Substitutions in a minibinder directed at Immunity protein 70

The site on Immunity protein 70 from Bacillales posed a problem of mixed chemistry. Its helices presented aromatic rings among acidic and basic side chains, so a binder had to cover nonpolar surface while accommodating the charges beside it. An 89-residue minibinder was varied against this site, each variant being built on and compared with the best design so far, the incumbent. All structures and binding changes came from computational assessment of predicted interfaces, and none was measured.

Target sequence: MITANEILSIIGDGTFLGRVFNKDVDWDAELDARDEAEFDQTWSSSYNKLEAIDPSEGTVIHEIRETVFKQTFQITQSPDLAGYVSDDFGLIAKAFENKIDIEFVNHLWDSYRKGSFPR

Starting binder: GLSDEQLEEIWVKFRKKILTEYLPLYYIYLSILEESDDVDEEEKEEAKEKKKEAKEQLKLLEEDPKEAVKQMSAPPLITKNLKKEVESQ

Predicted starting complex, target first:
């Protein structure tokens, strides 16, 4: 399990998210797929679990969320997509920094690492 | 492409939009908890304190959005679920 600082290093030059989002994809359709109830509820459950353990965000996680938002918006021109990605990385970074093993969160990270937007 | 300053402005604008939707919904949710028969007096008192904090956060969001968005975390997915919860009441 990597740390929040390692996530920040991985995303640093923009090529990581470039592999995910530099594609000719209908991102609005991808976001609609994220609105499926089971995915949405699992995301929220994971968030609530992590907030109960550590409600703080910290400087590194805040920087991660801002960086991924800006990079995703730069590539896709979609502020809604950039917001979802920023929230995903906030969730991933919080789980990893606290060394909490949540299968759904690991799935989010694995999707991004493999160059896919998780849905 | 966009400059760093333009990207910063878009980031702050987006977060302000989300928090402006989130905080009033959170306030309503806390009001529902305050009146619930399923919530004990300690939880009701905690809800009252959190309502006061939410009002202060809304004020900061209006007065200094750049500072507010640095301090606050309100993911769009949580805001959407909170909206559903409030509307079901």
């Amino acid at each position: 399990m990597i740390t929040a600082n390692e996530i920040l290093s991985i995303i640093g030059d923009g090529t990581f998210l470039g592999r995910v989002f530099n594609k000719d994809v209908d991102w609005d359709a991808e976001l609609d797929a994220r609105d499926e109830a089971e995915f949405d509820q699992t995301w929220s459950s994971s968030y609530n679990k992590l907030e109960a353990i550590d409600p703080s965000e910290g400087t590194v996680i805040h920087e991660i969320r801002e960086t991924v938002f800006k990079q995703t918006f730069q590539i896709t021109q979609s502020p809604d997509l950039a917001g979802y990605v920023s929230d995903d990385f906030g969730l991933i970074a919080k789980a990893f920094e606290n060394k909490i093993d949540i299968e759904f969160v690991n799935h989010l990270w694995d999707s991004y690492r493999k160059g896919s937007f998780p849905r | 492409g966009l400059s760093d300053e333009q990207l910063e402005e878009i980031w702050v604008k987006f977060r302000k939009k989300i928090l402006t939707e989130y905080l009033p919904l959170y306030y309503i949710y806390l009001s529902i908890l305050e009146e619930s028969d399923d919530v004990d007096e300690e939880e009701k008192e905690e809800a009252k304190e959190k309502k006061k904090e939410a009002k202060e956060q809304l004020k900061l969001l209006e007065e200094d959005p750049k500072e507010a968005v640095k301090q606050m975390s309100a993911p769009p997915l949580i805001t959407k679920n909170l909206k559903k919860e409030v509307e079901s009441q």

Substitutions always refer to the binder, and were carried forward only where stated.

1. Applied to the starting design, G1Y with F14H was predicted to be binding-neutral. Tyrosine at the N-terminus rested against target Q74, which glycine had only grazed. In helix 1, histidine kept the phenylalanine's contact with target F69 but lost G83, suggesting that a smaller ring could serve there.

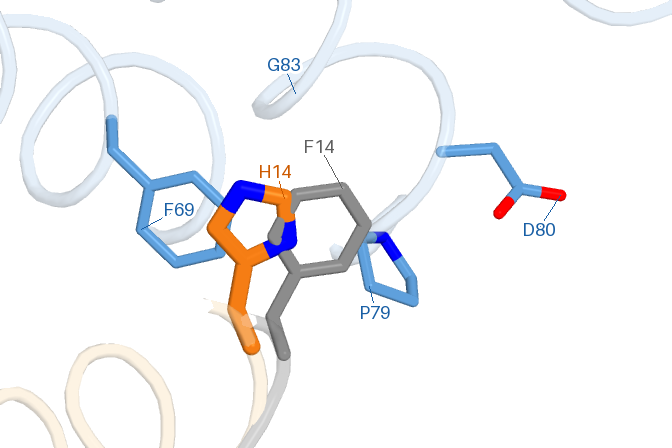
F14H beside target F69, P79, D80 and G83, with the old side chain gray, the new one orange and target residues blue. The close-ups each come from a single predicted structure, whose polar contacts are dashed; the description keeps to bonds found in a majority of the models.

2. The L7W/K70Q variant was predicted to be a far worse binder than the incumbent. L7 in helix 1 had lain against target K70 and Q74, while the binder's own K70, in helix 3, only brushed target H62. The variant could not be placed reliably, so crowding by the bulky indole remained a conjecture.

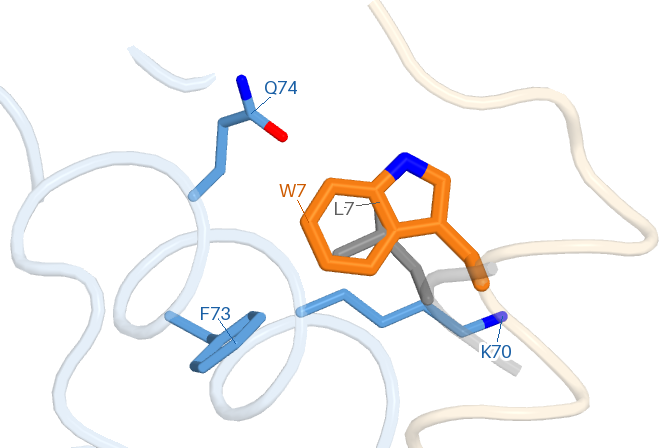
L7W beside target K70, F73 and Q74.

3. The L7D/I10A/W11N variant probably bound far less strongly, according to the model. The original helix 1 residues had together covered target R65, E66, F69, K70, F73 and Q74. No dependable pose emerged, plausibly because smaller or polar side chains stripped this helix of its hydrophobic face.

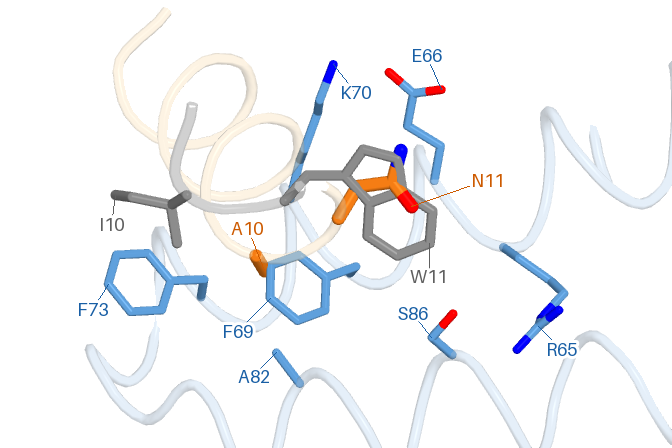
W11N and I10A laid onto the earlier pose, near target R65, E66, F69, K70 and F73.

4. The combination L7M/W11I/L77I was computed to reduce affinity greatly, and left the binding geometry uncertain. L7 had touched target K70 and Q74, W11 had spanned target R65, E66, F69 and K70, and L77 in helix 4 had met target W43. Since every replacement was nonpolar, shape apparently mattered as well as hydrophobicity.

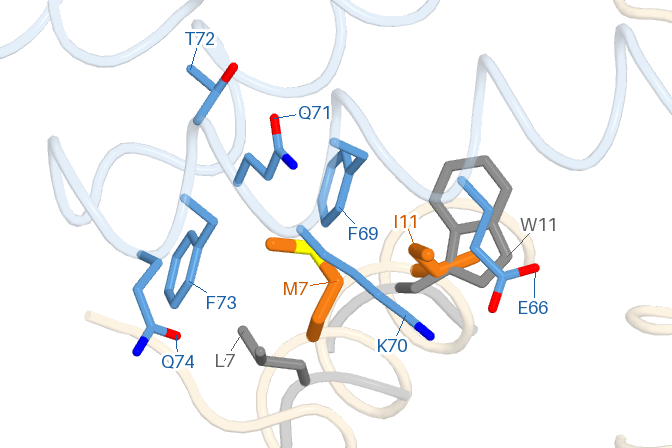
W11I and L7M laid onto the earlier pose, near target E66, F69, K70, F73 and Q74.

5. Introduced into the incumbent, L7W with K84L strongly disfavored predicted binding. It replaced the leucine against target K70 and Q74 and removed a helix 4 salt bridge to target D40. No trustworthy pose resulted. The parallel with variant 2 cast suspicion on L7W without isolating it.

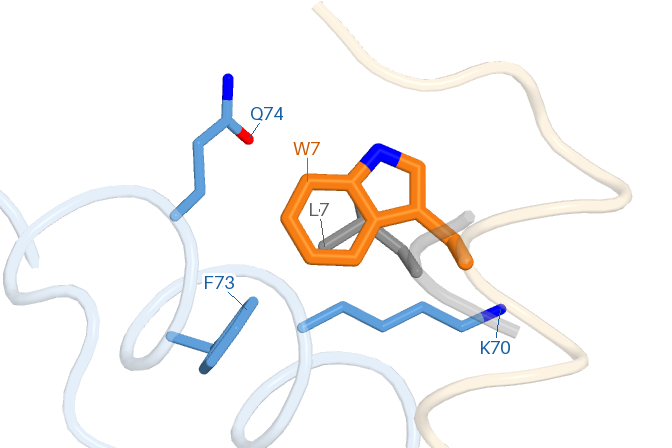
L7W with target K70, F73 and Q74.

6. The L2F/E8R/I78F variant was modelled as about as good a binder as the incumbent. In the N-terminal loop, F2 kept target F73 and added Q77 and a backbone hydrogen bond to Q74. R8 in helix 1 faced target K70 with like charge instead of a salt bridge, and F78 in helix 4 kept target W43 but traded Y47 for D40. Binder L77 gained a backbone hydrogen bond to target D87, while binder K80 lost its bridge to target D40. Gains and losses may have cancelled.

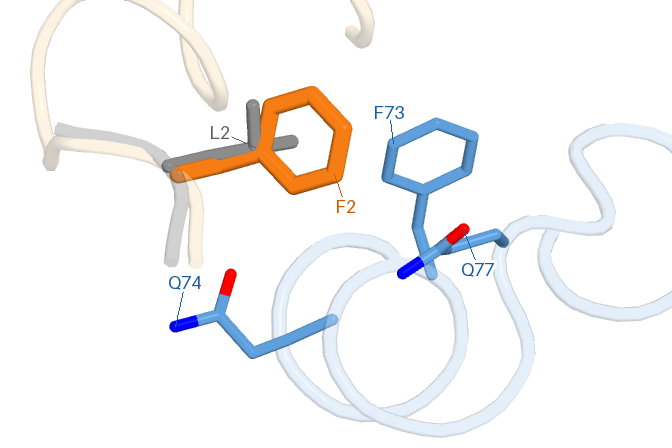
L2F beside target F73, Q74 and Q77.

7. The E8Y/W11D/K70H variant was expected to bind far less strongly, and had no well-defined pose. Binder K70 had scarcely reached the target, but E8 had paired with target K70 and W11 had covered target F69 and its neighbors. Aspartate presumably forfeited that cover and brought negative charge near target E66.

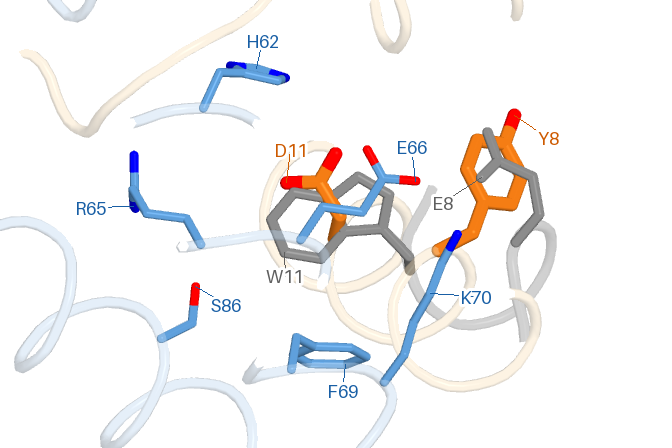
W11D and E8Y laid onto the earlier pose, near target R65, E66, F69 and K70.

8. In the modelled complex, L2Y with R15N was an affinity-enhancing change. Tyrosine retained the leucine's contact with target F73, reached Q77 and formed a backbone hydrogen bond to Q74. In helix 1, R15 had sat near the likewise positive target R65, whereas asparagine made no lasting contact. Wider packing and relieved repulsion could both have helped, although F2 had made the same contacts in variant 6 without net gain. Both substitutions were carried forward.

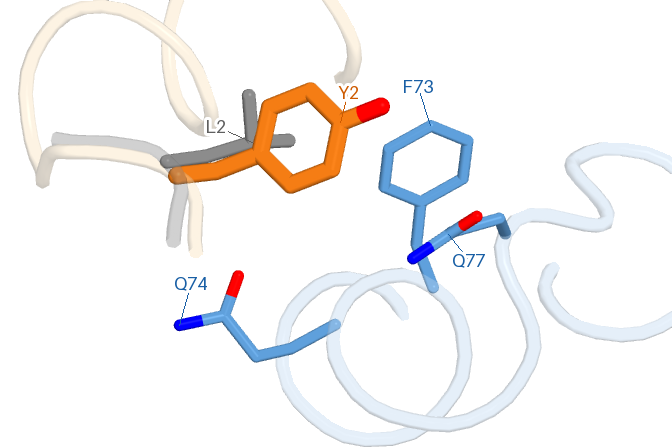
L2Y beside target F73, Q74 and Q77.

9. Applied to the new incumbent, L7Y with E8W was predicted to disfavor binding severely. Both original residues had engaged target K70, one by packing and one by charge. The variant lacked a reliable pose, perhaps because large rings could reproduce neither the fit nor the ion pair.

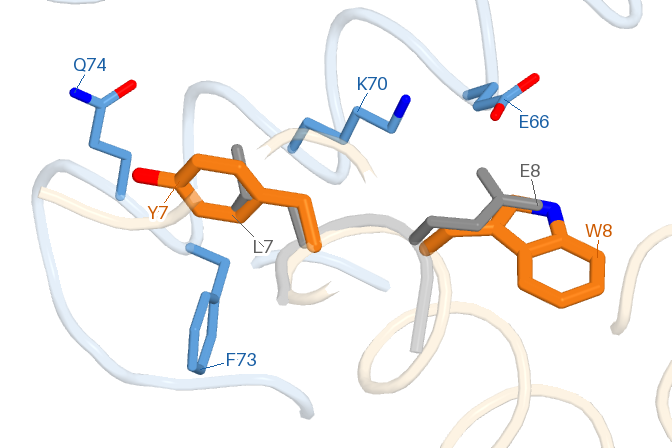
L7Y and E8W beside target E66, K70, F73 and Q74.

10. The E8D/L77R/K84E variant roughly equalled the incumbent in predicted binding. D8 preserved the salt bridge to target K70, and position 84 had no steady contact before or after. R77 still lay against target W43 and Y84 and gained a bridge to D40, but approached the positive R34. Hydrogen bonds to target E57, R65 and D87 were lost, possibly offsetting the new bridge.

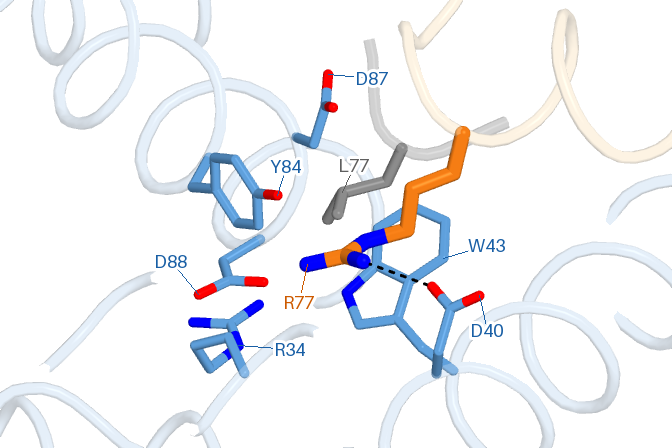
L77R among target R34, D40, W43, Y84 and D87.

11. The F14H/T20S variant probably bound about as strongly, by the model's estimate. Histidine held target F69 while giving up P79 and G83, and position 20 in helix 1 had no stable target partner either way. Binder L7 picked up target Q74. A ring against target F69 again seemed sufficient at position 14.

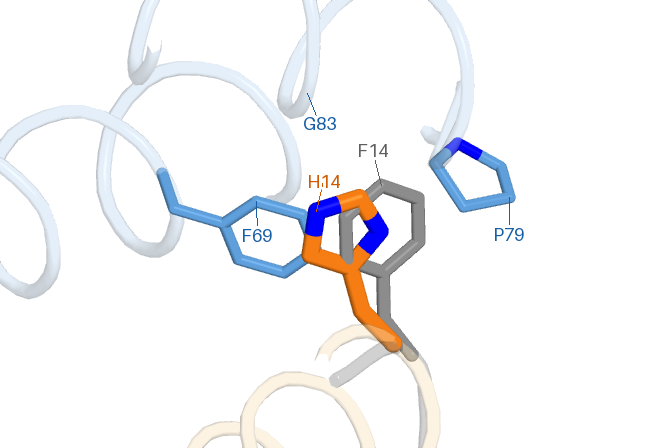
F14H beside target F69, P79 and G83.

12. Together, Y27F, Y29F and L77F were computed to be affinity-neutral. Neither helix 1 position engaged the target steadily, with or without its hydroxyl. F77 kept target W43 and Y84 and exchanged the backbone hydrogen bond to D87 for packing against D40, apparently an even trade.

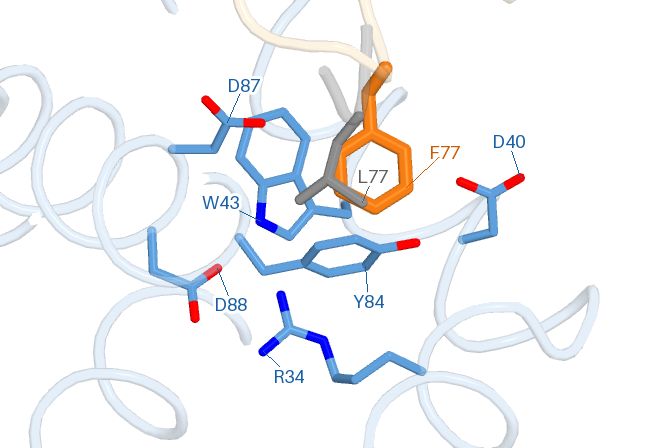
L77F among target D40, W43, Y84 and D87.

13. Made in the incumbent, L7F with E8S strongly disfavored modelled binding. F7 extended from target K70 to F73 and Q74, while S8 replaced the salt bridge to target K70 with a hydrogen bond. Meanwhile binder Y2 lost target Q74 and Q77, and binder W11 lost target K70. The larger ring may have gained its contacts at its neighbors' expense, though the missing charge could also have mattered.

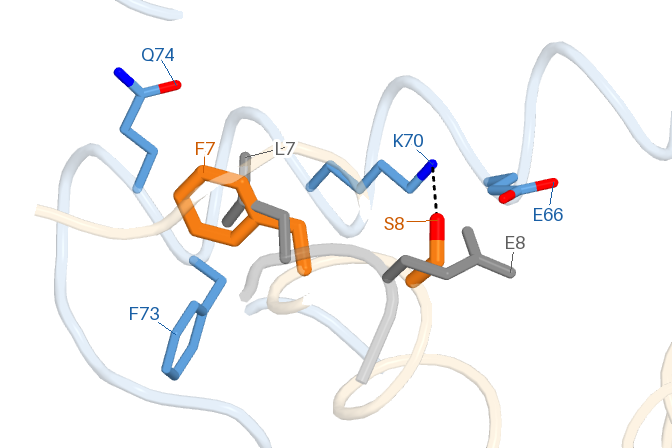
L7F and E8S beside target E66, K70, F73 and Q74.

14. The V69I/P76A/L77R variant was predicted to be about as good a binder as the incumbent. I69 in helix 3 kept the backbone hydrogen bond to target H62. In helix 4, A76 formed a backbone hydrogen bond to target D87, which proline, lacking an amide hydrogen, had only leaned against. R77 bridged to target D35 and D40 but relinquished Y84 and D87. Binder P75 gained packing and binder A74 lost its bond to target R65, so the changes seemingly balanced.

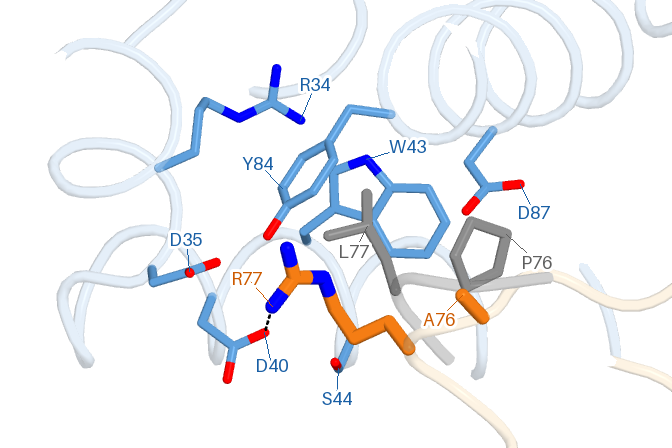
L77R and P76A among target D35, D40, W43, Y84 and D87.

15. The E8D/W11D/F14N variant was expected to bind much less strongly, and its placement was unresolved. D8 had been tolerated in variant 10, so the likelier cause was the removal of both rings, W11 and F14, that had lain against target F69.

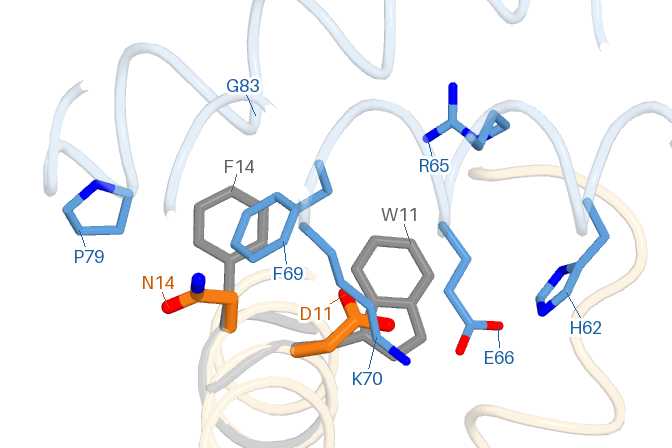
W11D and F14N laid onto the earlier pose, near target E66, F69, K70, P79 and G83.

16. For the modelled complex, E8K/L77F/K84H was an affinity-reducing change. Charge reversal at position 8 moved its salt bridge from target K70 to E66. F77 kept target Y84 and D87 but lost W43, and position 84 stayed unengaged. Binder W11 also lost target K70, and binder V69 its bond to target H62. Because L77F had been tolerated in variant 12, E8K or the combination seemed the more probable cause.

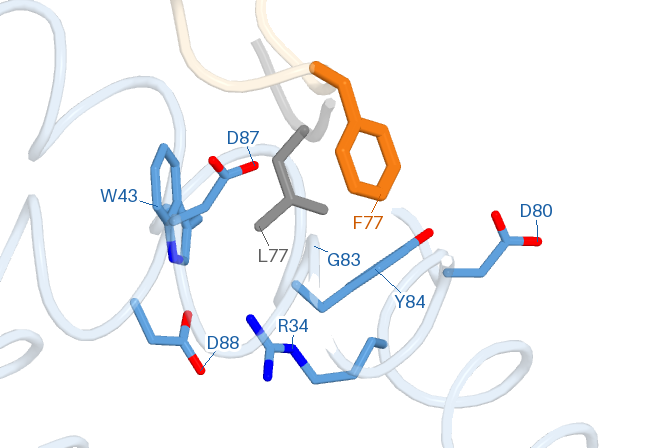
L77F among target W43, G83, Y84 and D87.

17. Applied to the incumbent, Q6E/P76I/L77R was predicted to favor binding greatly. Position 6 in helix 1 had no steady contact in either form. Where proline had only rested on target D87, I76 formed a backbone hydrogen bond to it and covered G83 and Y84. R77 gave up target Y84 and D87, kept W43 and bridged to D40, despite the nearby R34. Binder P75 gained target W43 and Y47, while binder W11 and A74 lost target R65. Comparison with variant 14 suggested that isoleucine supplied packing that alanine could not, though no substitution was isolated. All three were carried forward.

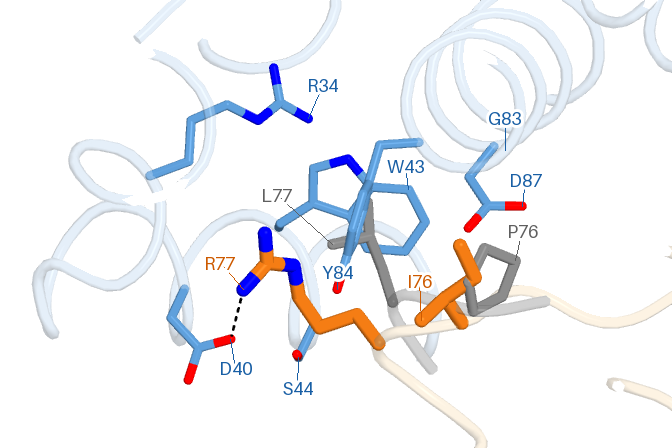
L77R and P76I among target R34, D40, W43, G83, Y84 and D87.

18. The S73W/I78T variant was computed to be about as good a binder as the incumbent. In the loop before helix 4, W73 exchanged serine's hydrogen bonds with target E57 and R65 for packing against Y47, R65, D87 and G90 and a hydrogen bond to D87. T78 largely lost the isoleucine's hold on target W43, S44 and Y47, which may have offset any gain.

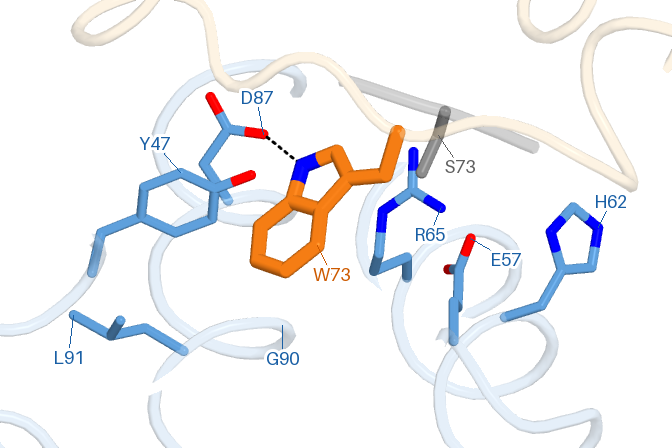
S73W among target Y47, E57, R65, D87 and G90.

The best design overall was variant 17, which carried L2Y, Q6E, R15N, P76I and L77R and was predicted to bind far better than the start, with a confidently modelled interface.

Final binder: GYSDEELEEIWVKFNKKILTEYLPLYYIYLSILEESDDVDEEEKEEAKEKKKEAKEQLKLLEEDPKEAVKQMSAPIRITKNLKKEVESQ

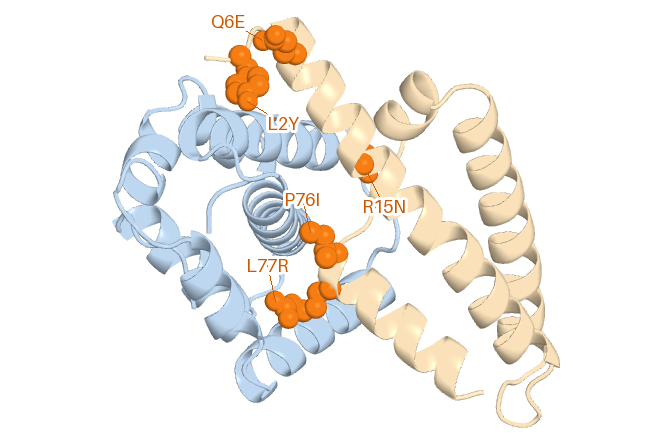
The final complex, with the target pale blue, the binder pale orange and side chains differing from the start as orange spheres.

The predictions favored a binder that held two patches. Against target F69, K70, F73 and Q74, they favored binder L7, I10 and W11, with a ring at position 14, an acid at position 8 to pair with target K70, and tyrosine at position 2 together with an uncharged residue at 15. Against target D40, W43, Y47, Y84 and D87, they favored binder P75 followed by a branched hydrophobic residue with a free backbone amide at 76, combined with arginine at 77. Binder positions 73, 77 and 78 tolerated quite different side chains. The changes to avoid were replacements of binder L7 or W11, even nonpolar ones: although never made alone, each came with a large loss of predicted affinity.